# Nanobody variants against an SCP2 domain

The nanobody covers a patch of short helices, loops and neighboring strands, where exposed hydrophobic side chains lie beside asparagines and lysines. This surface belongs to an SCP2 domain-containing protein from unclassified Acidobacteriota.

Target sequence: MEAIFKGLCKRFNKGNVKAERTYYFSLGDDEKWVVKLTKEKCTVKKGKTEDADCFFKGSGEMFLEVWNGRHQLGPADFLTGSVKSNNPMLLKDFVAAFRKDKA

Starting nanobody: QVQLVESGGGLVQAGGSLRLSCAASGFTSSVSLMAWFRRAPGKEREFVAYIFTNVGYTEYTDSVKGRFTISRDHAKNTVSLQMNSLRPEDTAVYYCAKVDLSPDSRNRYWGQGTRVTVSA

Predicted structure:
């Protein structure tokens, strides 16, 4: 988790974000991250926020599966509570805004 | 007091339409995941459709895509299911459900159900 978030902004594809977005990822008790994206800027901070446009709450393993494209979020994830979010479309936009390692 | 109340069920001929409604009351937040499930005679409850009421994002089970439309009314905290081109296989008790979107809550709420019967 930490390695992905610390390196996140180096992977940012400028211009993929239409407006300022704040993302909050709650991946465990000590794994909380706030990511702010604009058309030109990306910032990452460890910590909480109550003011995110989009939040993701779930296990680090689930986040990795979604981040790497091995799992697509669907009704079972949200209805069982294994993933919580207020905006699945913004989660998809987030993943698409970054380059991923090929390996 | 928290309540989900379904309405709009009934008897309809195949090819007909019905509109189900789910009114949510007693909740302090309008941001929610609301869903319709159904249970046919002798079967387990199955997912039909959901909507993220804050943004209007929807998903449907494959068997109802193109026939059913879930929609919301922000002001009344109400969700509807428009069911068109109904088939006998759609016969079931339809349940409204609400899932709390708060990161710290695990609460899910169910209504009592409304019966839909589709005759051949």
């Amino acid at each position: 988790m930490e390695a992905i978030f610390k390196g996140l902004c180096k992977r940012f594809n400028k211009g993929n974000v239409k407006a300022e977005r704040t993302y909050y990822f709650s991946l465990g008790d000590d794994e909380k991250w706030v990511v702010k994206l604009t058309k030109e800027k990306c910032t990452v901070k460890k910590g909480k926020t109550e003011d995110a446009d989009c939040f993701f709450k779930g296990s680090g393993e689930m986040f990795l599966e979604v981040w790497n494209g091995r799992h697509q979020l669907g009704p079972a994830d949200f209805l069982t509570g294994s993933v919580k979010s207020n905006n699945p479309m913004l989660l998809k936009d987030f993943v698409a805004a970054f380059r991923k390692d090929k390996a | 007091q928290v309540q989900l109340v379904e309405s709009g069920g009934g008897l309809v001929q195949a090819g007909g339409s019905l509109r189900l409604s789910c009114a949510a009351s007693g909740f302090t937040s309008s941001v929610s995941l609301m869903a319709w499930f159904r249970r046919a005679p002798g079967k387990e409850r199955e997912f039909v459709a959901y909507i993220f009421t804050n943004v209007g994002y929807t998903e449907y089970t494959d068997s109802v895509k193109g026939r059913f439309t879930i929609s919301r009314d922000h002001a009344k905290n109400t969700v509807s299911l428009q069911m068109n081109s109904l088939r006998p296989e759609d016969t079931a008790v339809y349940y409204c459900a609400k899932v709390d979107l708060s990161p710290d809550s695990r609460n899910r709420y169910w209504g009592q159900g409304t019966r839909v019967t589709v005759s051949a």

All structures and binding outcomes here are computational estimates, and none has been measured. Residues are numbered sequentially along each chain, without an antibody numbering scheme. Each design is compared with the parent, the best sequence up to that point, and its replacements carry forward only if it becomes the new parent.

1. What does V55S/R108W do? The binder's Val55, in CDR2, touches target Asn87, while Arg108, in CDR3, hydrogen-bonds to the backbone of target Leu79. Computed binding goes down sharply. No reliable bound structure emerges; the loss of either contact could be responsible.

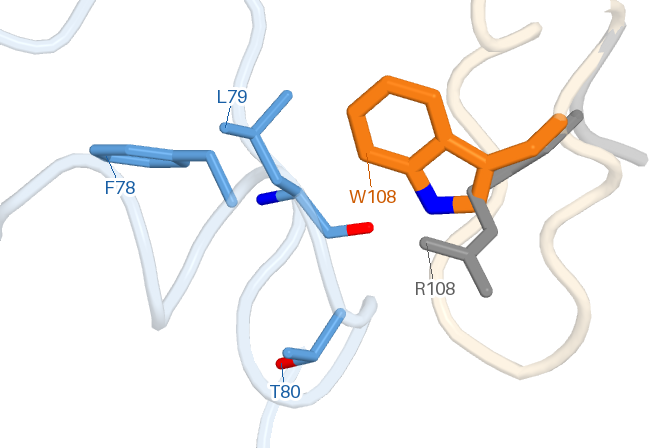
R108W, laid onto the parent's pose near target Phe78, Leu79 and Thr80, with the old side chain gray, the new one orange and target residues blue. Throughout, dashed lines are the polar contacts of just the one model drawn; the discussion ignores those that don't recur across predictions.

2. How does F52L fare? Phe52, in CDR2, rests against target Phe78, Asn86 and Pro88. The design scores far below the parent, and its placement is uncertain. Leucine is also hydrophobic, so the ring's size and flat shape probably matter.

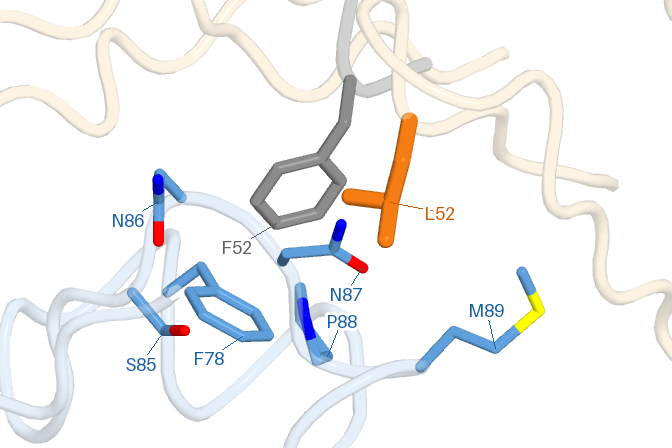
F52L beside target Phe78, Asn86 and Pro88.

3. What about F52N/N54S? This replaces the same ring along with binder Asn54, which hydrogen-bonds to the backbone of target Asn86. The calculation strongly disfavors the pair and yields no dependable complex. Losing the ring may be explanation enough, leaving the effect of Ser54 unknown.

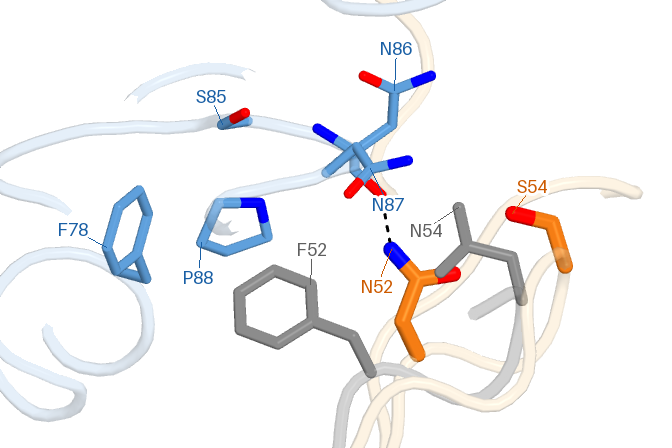
F52N/N54S near target Phe78, Asn86, Asn87 and Pro88.

4. What follows from Y57T/S105T? In CDR2, Tyr57 lies against target Pro88 and Met89; in CDR3, Ser105 makes a backbone hydrogen bond to target Lys84. The pair is predicted to impair binding severely. The new contacts cannot be trusted. Threonine may be too short to stand in for tyrosine, though neither replacement is tested alone.

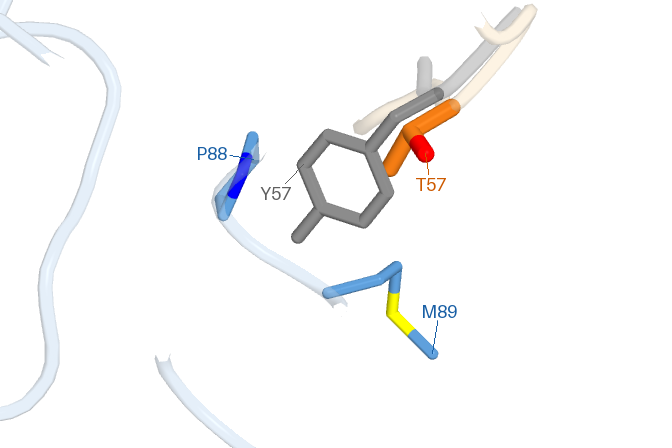
Y57T beside target Pro88 and Met89.

5. Does P103V change anything? Pro103, in CDR3, touches target Phe55 and forms a backbone hydrogen bond with target Lys57. Computed binding stays about level, and the parent is retained. Valine keeps both interactions, suggesting that either small nonpolar residue serves here.

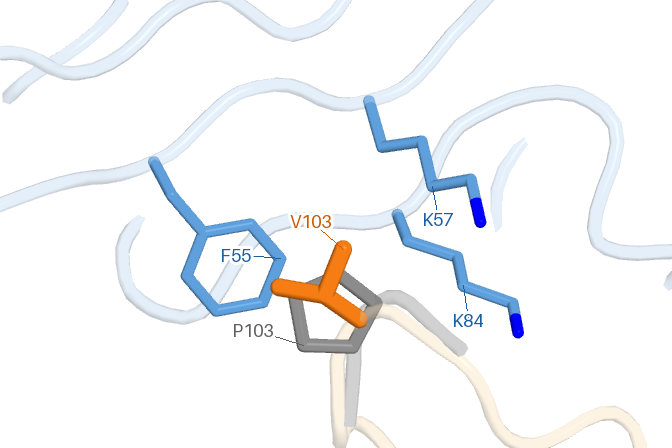
P103V with target Phe55, Lys57 and Lys84.

6. What is the effect of L33I? Leu33, in CDR1, meets Phe78 and Leu79 on a target helix. The replacement is predicted to improve binding, and this design becomes the parent. Ile33 keeps only the Phe78 contact, while binder Val55 gains one with target Met89. Branching closer to the backbone may let the nanobody settle differently.

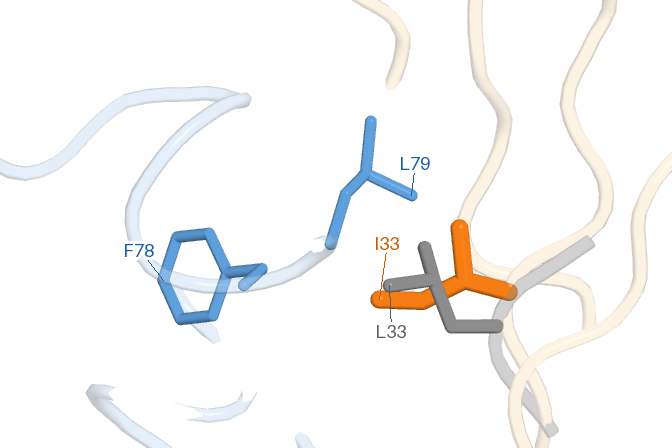
L33I against target Phe78 and Leu79.

7. How does Y50H compare? Tyr50, in CDR2, spans target Pro75, Phe78 and Leu79. The design scores below the parent. His50 reaches only Pro75, although binder Ile33 and Ala35 pick up target Leu79. The smaller, more polar ring probably covers this hydrophobic helix less well.

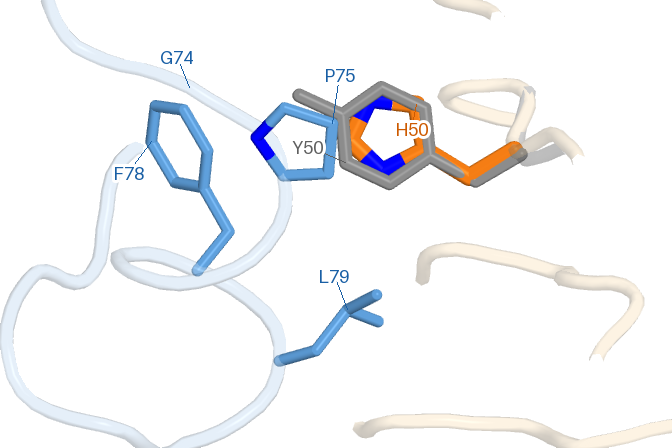
Y50H facing target Pro75, Phe78 and Leu79.

8. What happens with N54D/Y57T? Binder Asn54 hydrogen-bonds to the backbone of target Asn86, and binder Tyr57 covers target Pro88 and Met89. Computed binding drops steeply, with no well-defined complex. Both designs containing Thr57 fare poorly, which points toward the lost tyrosine, but the new charge at 54 could also contribute.

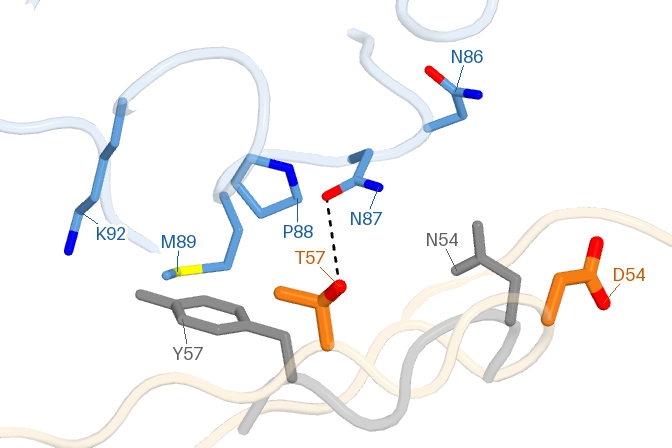
N54D/Y57T near target Asn86, Pro88, Met89 and Lys92.

9. What does E59Y bring? In the parent, Glu59 of CDR2 touches target Pro75. The replacement is predicted to diminish binding greatly. Tyr59 touches the same proline, so the contacts do not explain the result.

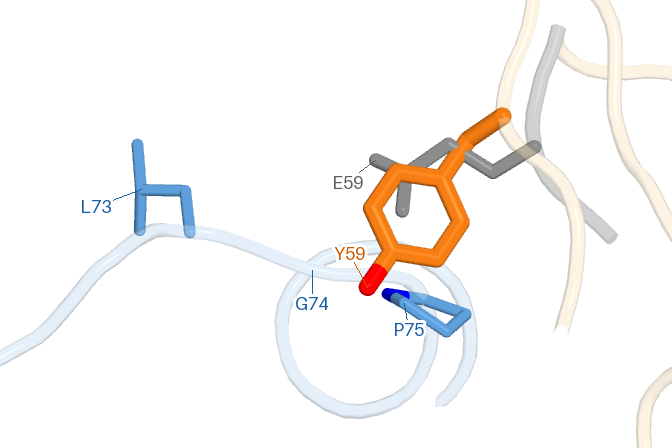
E59Y beside target Leu73, Gly74 and Pro75.

10. How does P103K/S105D fare? In CDR3, Pro103 and Ser105 make backbone hydrogen bonds to target Lys57 and Lys84, respectively. The design scores far above the parent and takes its place. Binder Lys103, Asp105 and Asp100 now make backbone hydrogen bonds to target Lys84, while binder Ser102 loses its own. Binder Leu101 also meets that lysine, Ala35 reaches target Leu79, and Val55 leaves target Met89. The loop appears to rearrange, perhaps helped by a negative charge near Lys84, but neither replacement can be credited alone.

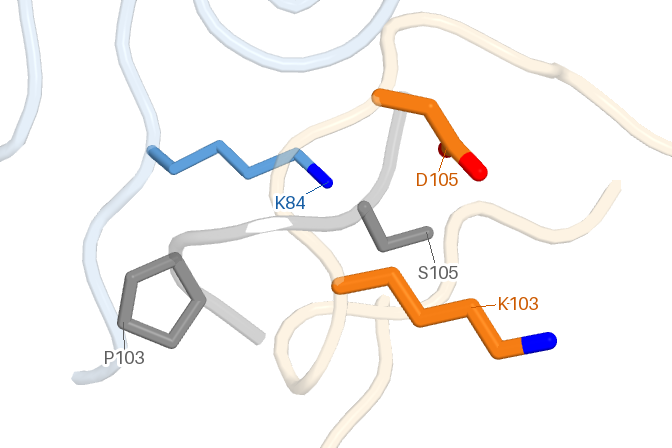
P103K/S105D around target Lys84, with the previous binder laid onto the new pose.

11. What comes of D105S/R106F? Binder Asp105 has a backbone hydrogen bond to target Lys84, and its CDR3 neighbor Arg106 touches target Gly81. The calculation shows no clear preference, so the parent stays. Ser105 keeps the bond, as a backbone interaction allows. Phe106 spreads over target Leu79, Thr80 and Gly81, with no net gain for the pair.

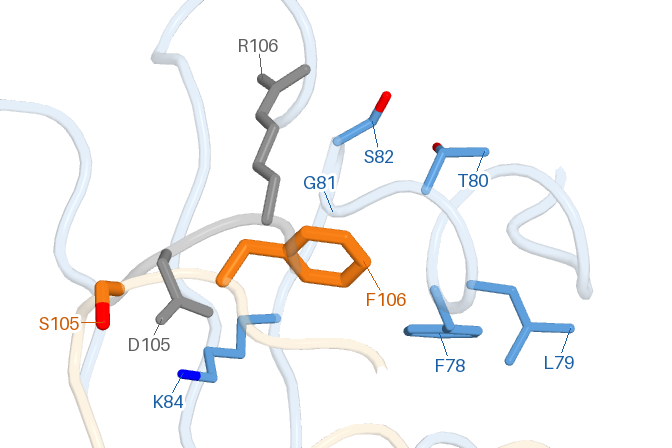
D105S/R106F near target Leu79, Thr80, Gly81 and Lys84.

12. What does K103V do? Binder Lys103 makes a backbone hydrogen bond to target Lys84. Computed binding goes down. Val103 preserves that bond and finds no additional partner, so the contacts leave the decline unexplained.

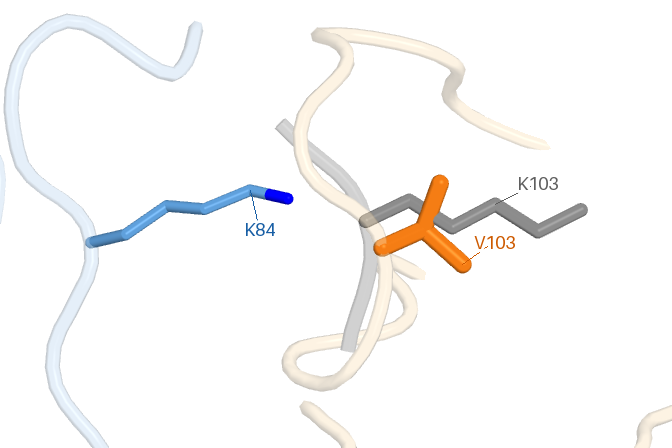
K103V beside target Lys84.

13. And R106F alone? Binder Arg106 sits against target Gly81. This design scores about the same as the parent and is not carried forward. The ring again covers target Leu79, Thr80 and Gly81. Comparison with design 11 suggests that aspartate and serine at 105 are roughly interchangeable in this setting.

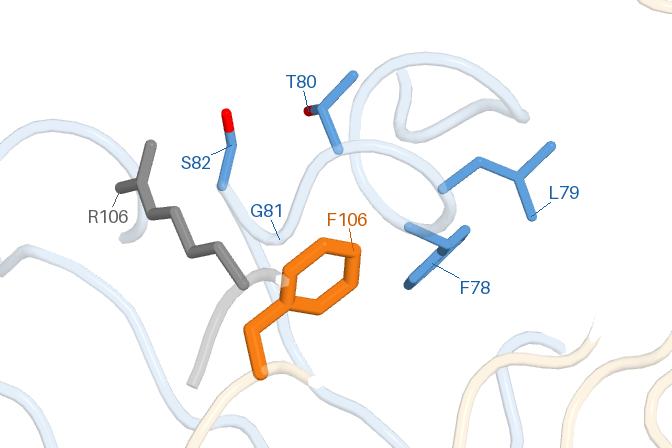
R106F over target Leu79, Thr80 and Gly81.

14. What happens with K103V/R106F? The parent's Lys103 has its backbone bond to target Lys84, and its Arg106 touches target Gly81. The calculation favors the combination, which becomes the parent. Val103 now nestles against target Tyr24, Phe55 and Lys57, with backbone hydrogen bonds to Lys57 and Lys84, while Phe106 covers target Leu79, Thr80, Gly81 and Lys84. Elsewhere in the binder, Val31 reaches target Asn86, Ile33 regains target Leu79, and Tyr57 hydrogen-bonds to target Lys92; Asp100 and Asp105 release target Lys84. Neither replacement helps alone, so together they probably seat CDR3 in a different way.

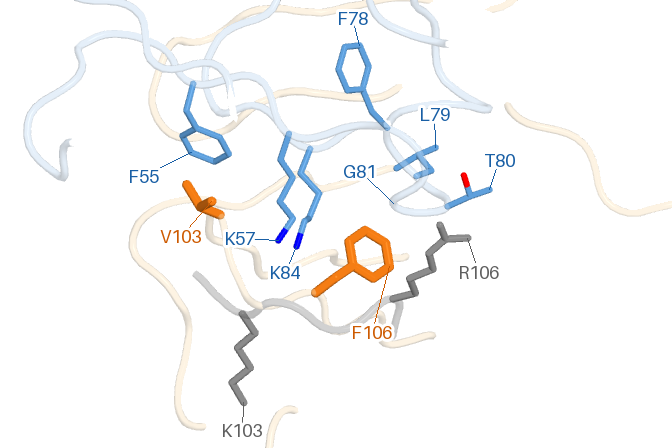
K103V/R106F near target Phe55, Lys57, Leu79 and Lys84, with the previous binder laid onto the new pose.

15. How does F52R compare? Binder Phe52 still contacts target Phe78, Asn86 and Pro88. Arginine is heavily disfavored by the calculation, and the nanobody cannot be placed reliably. Like leucine and asparagine, it lacks the aromatic ring that this site seems to require.

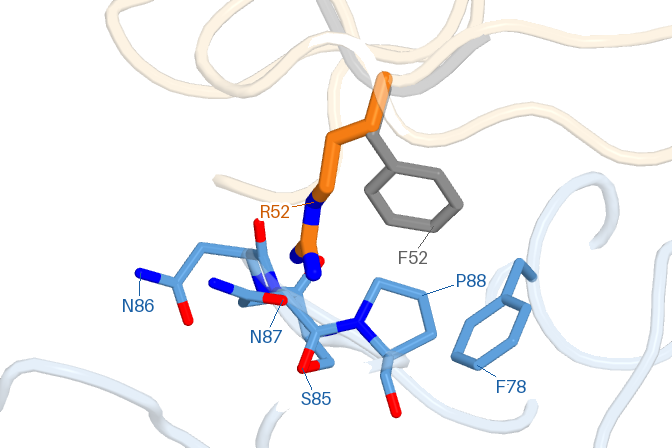
F52R, laid onto the parent's pose, near target Phe78, Asn86 and Pro88.

16. What is the effect of V31Y? Val31, in CDR1, touches target Asn86. The replacement is predicted to impair binding. Tyr31 keeps that contact and adds target Phe55, so lost contacts are no explanation. Its bulk may be awkward beside CDR3, which already covers Phe55.

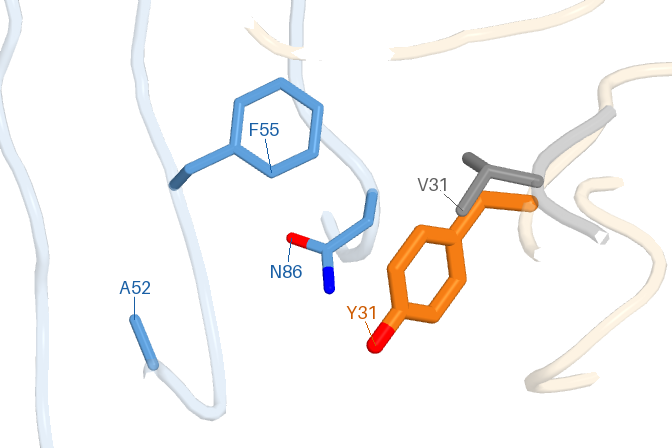
V31Y with target Ala52, Phe55 and Asn86.

17. What follows from V99I/F106Y? In CDR3, Val99 touches target Leu79, and Phe106 covers target Leu79, Thr80, Gly81 and Lys84. The design scores far below the parent. Ile99 keeps its contact, but Tyr106 retains only Gly81 and Lys84. Binder Ile33 loses target Phe78 and Leu79, and binder Ala35 also loses Leu79, although Glu59 gains target Pro75. Extra bulk from either replacement may push CDR1 away from the helix.

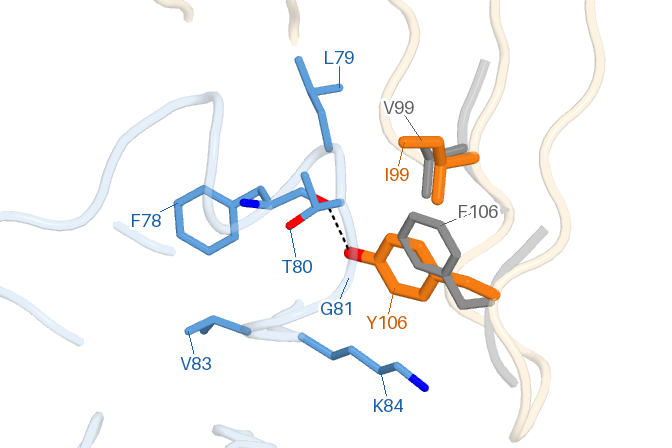
V99I/F106Y around target Phe78, Leu79, Gly81 and Lys84.

Design 14 is the best overall, with a confidently modelled interface and predicted binding far above that of the starting nanobody. It differs from the start by L33I/P103V/S105D/R106F.

Final nanobody: QVQLVESGGGLVQAGGSLRLSCAASGFTSSVSIMAWFRRAPGKEREFVAYIFTNVGYTEYTDSVKGRFTISRDHAKNTVSLQMNSLRPEDTAVYYCAKVDLSVDDFNRYWGQGTRVTVSA

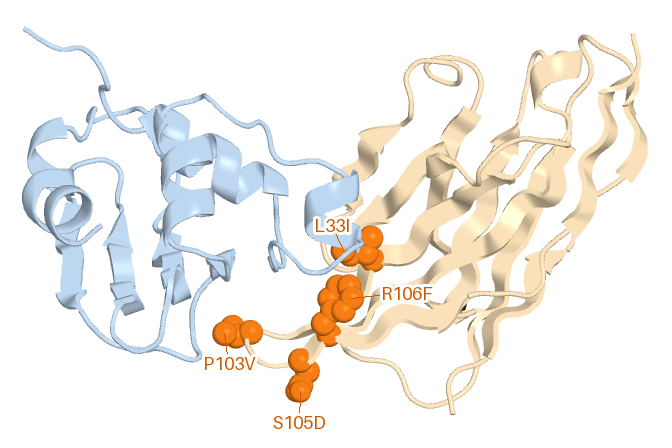
The whole final complex, with the target pale blue, the binder pale orange and side chains that differ from the start as orange spheres.

The predictions favor a close hydrophobic fit around the target's Pro75, Phe78 and Leu79. The binder supplies it with Ile33, Ala35, Val99, the framework residues Phe37 and Phe47, and Tyr50, which is preferred to histidine. Binder Arg108 adds a hydrogen bond to the Leu79 backbone. Around target Pro88, the calculation favors aromatic rings: clearly at binder Phe52, and probably at Tyr57, which is only replaced alongside other residues.

In CDR3, the favored arrangement pairs Val103, against the target strands at Tyr24, Phe55 and Lys57, with Phe106 over the target loop around Gly81. Backbone hydrogen bonds to target Lys57 and Lys84 and a salt bridge from binder Asp104 to Lys57 complete it. Replacements in this loop are best judged in combination.

The predictions argue against removing the ring at binder position 52, placing tyrosine at 31 or 59, enlarging 99 and 106 together, or combining Ser55 with Trp108. A side chain that touches more of this target does not necessarily raise computed binding.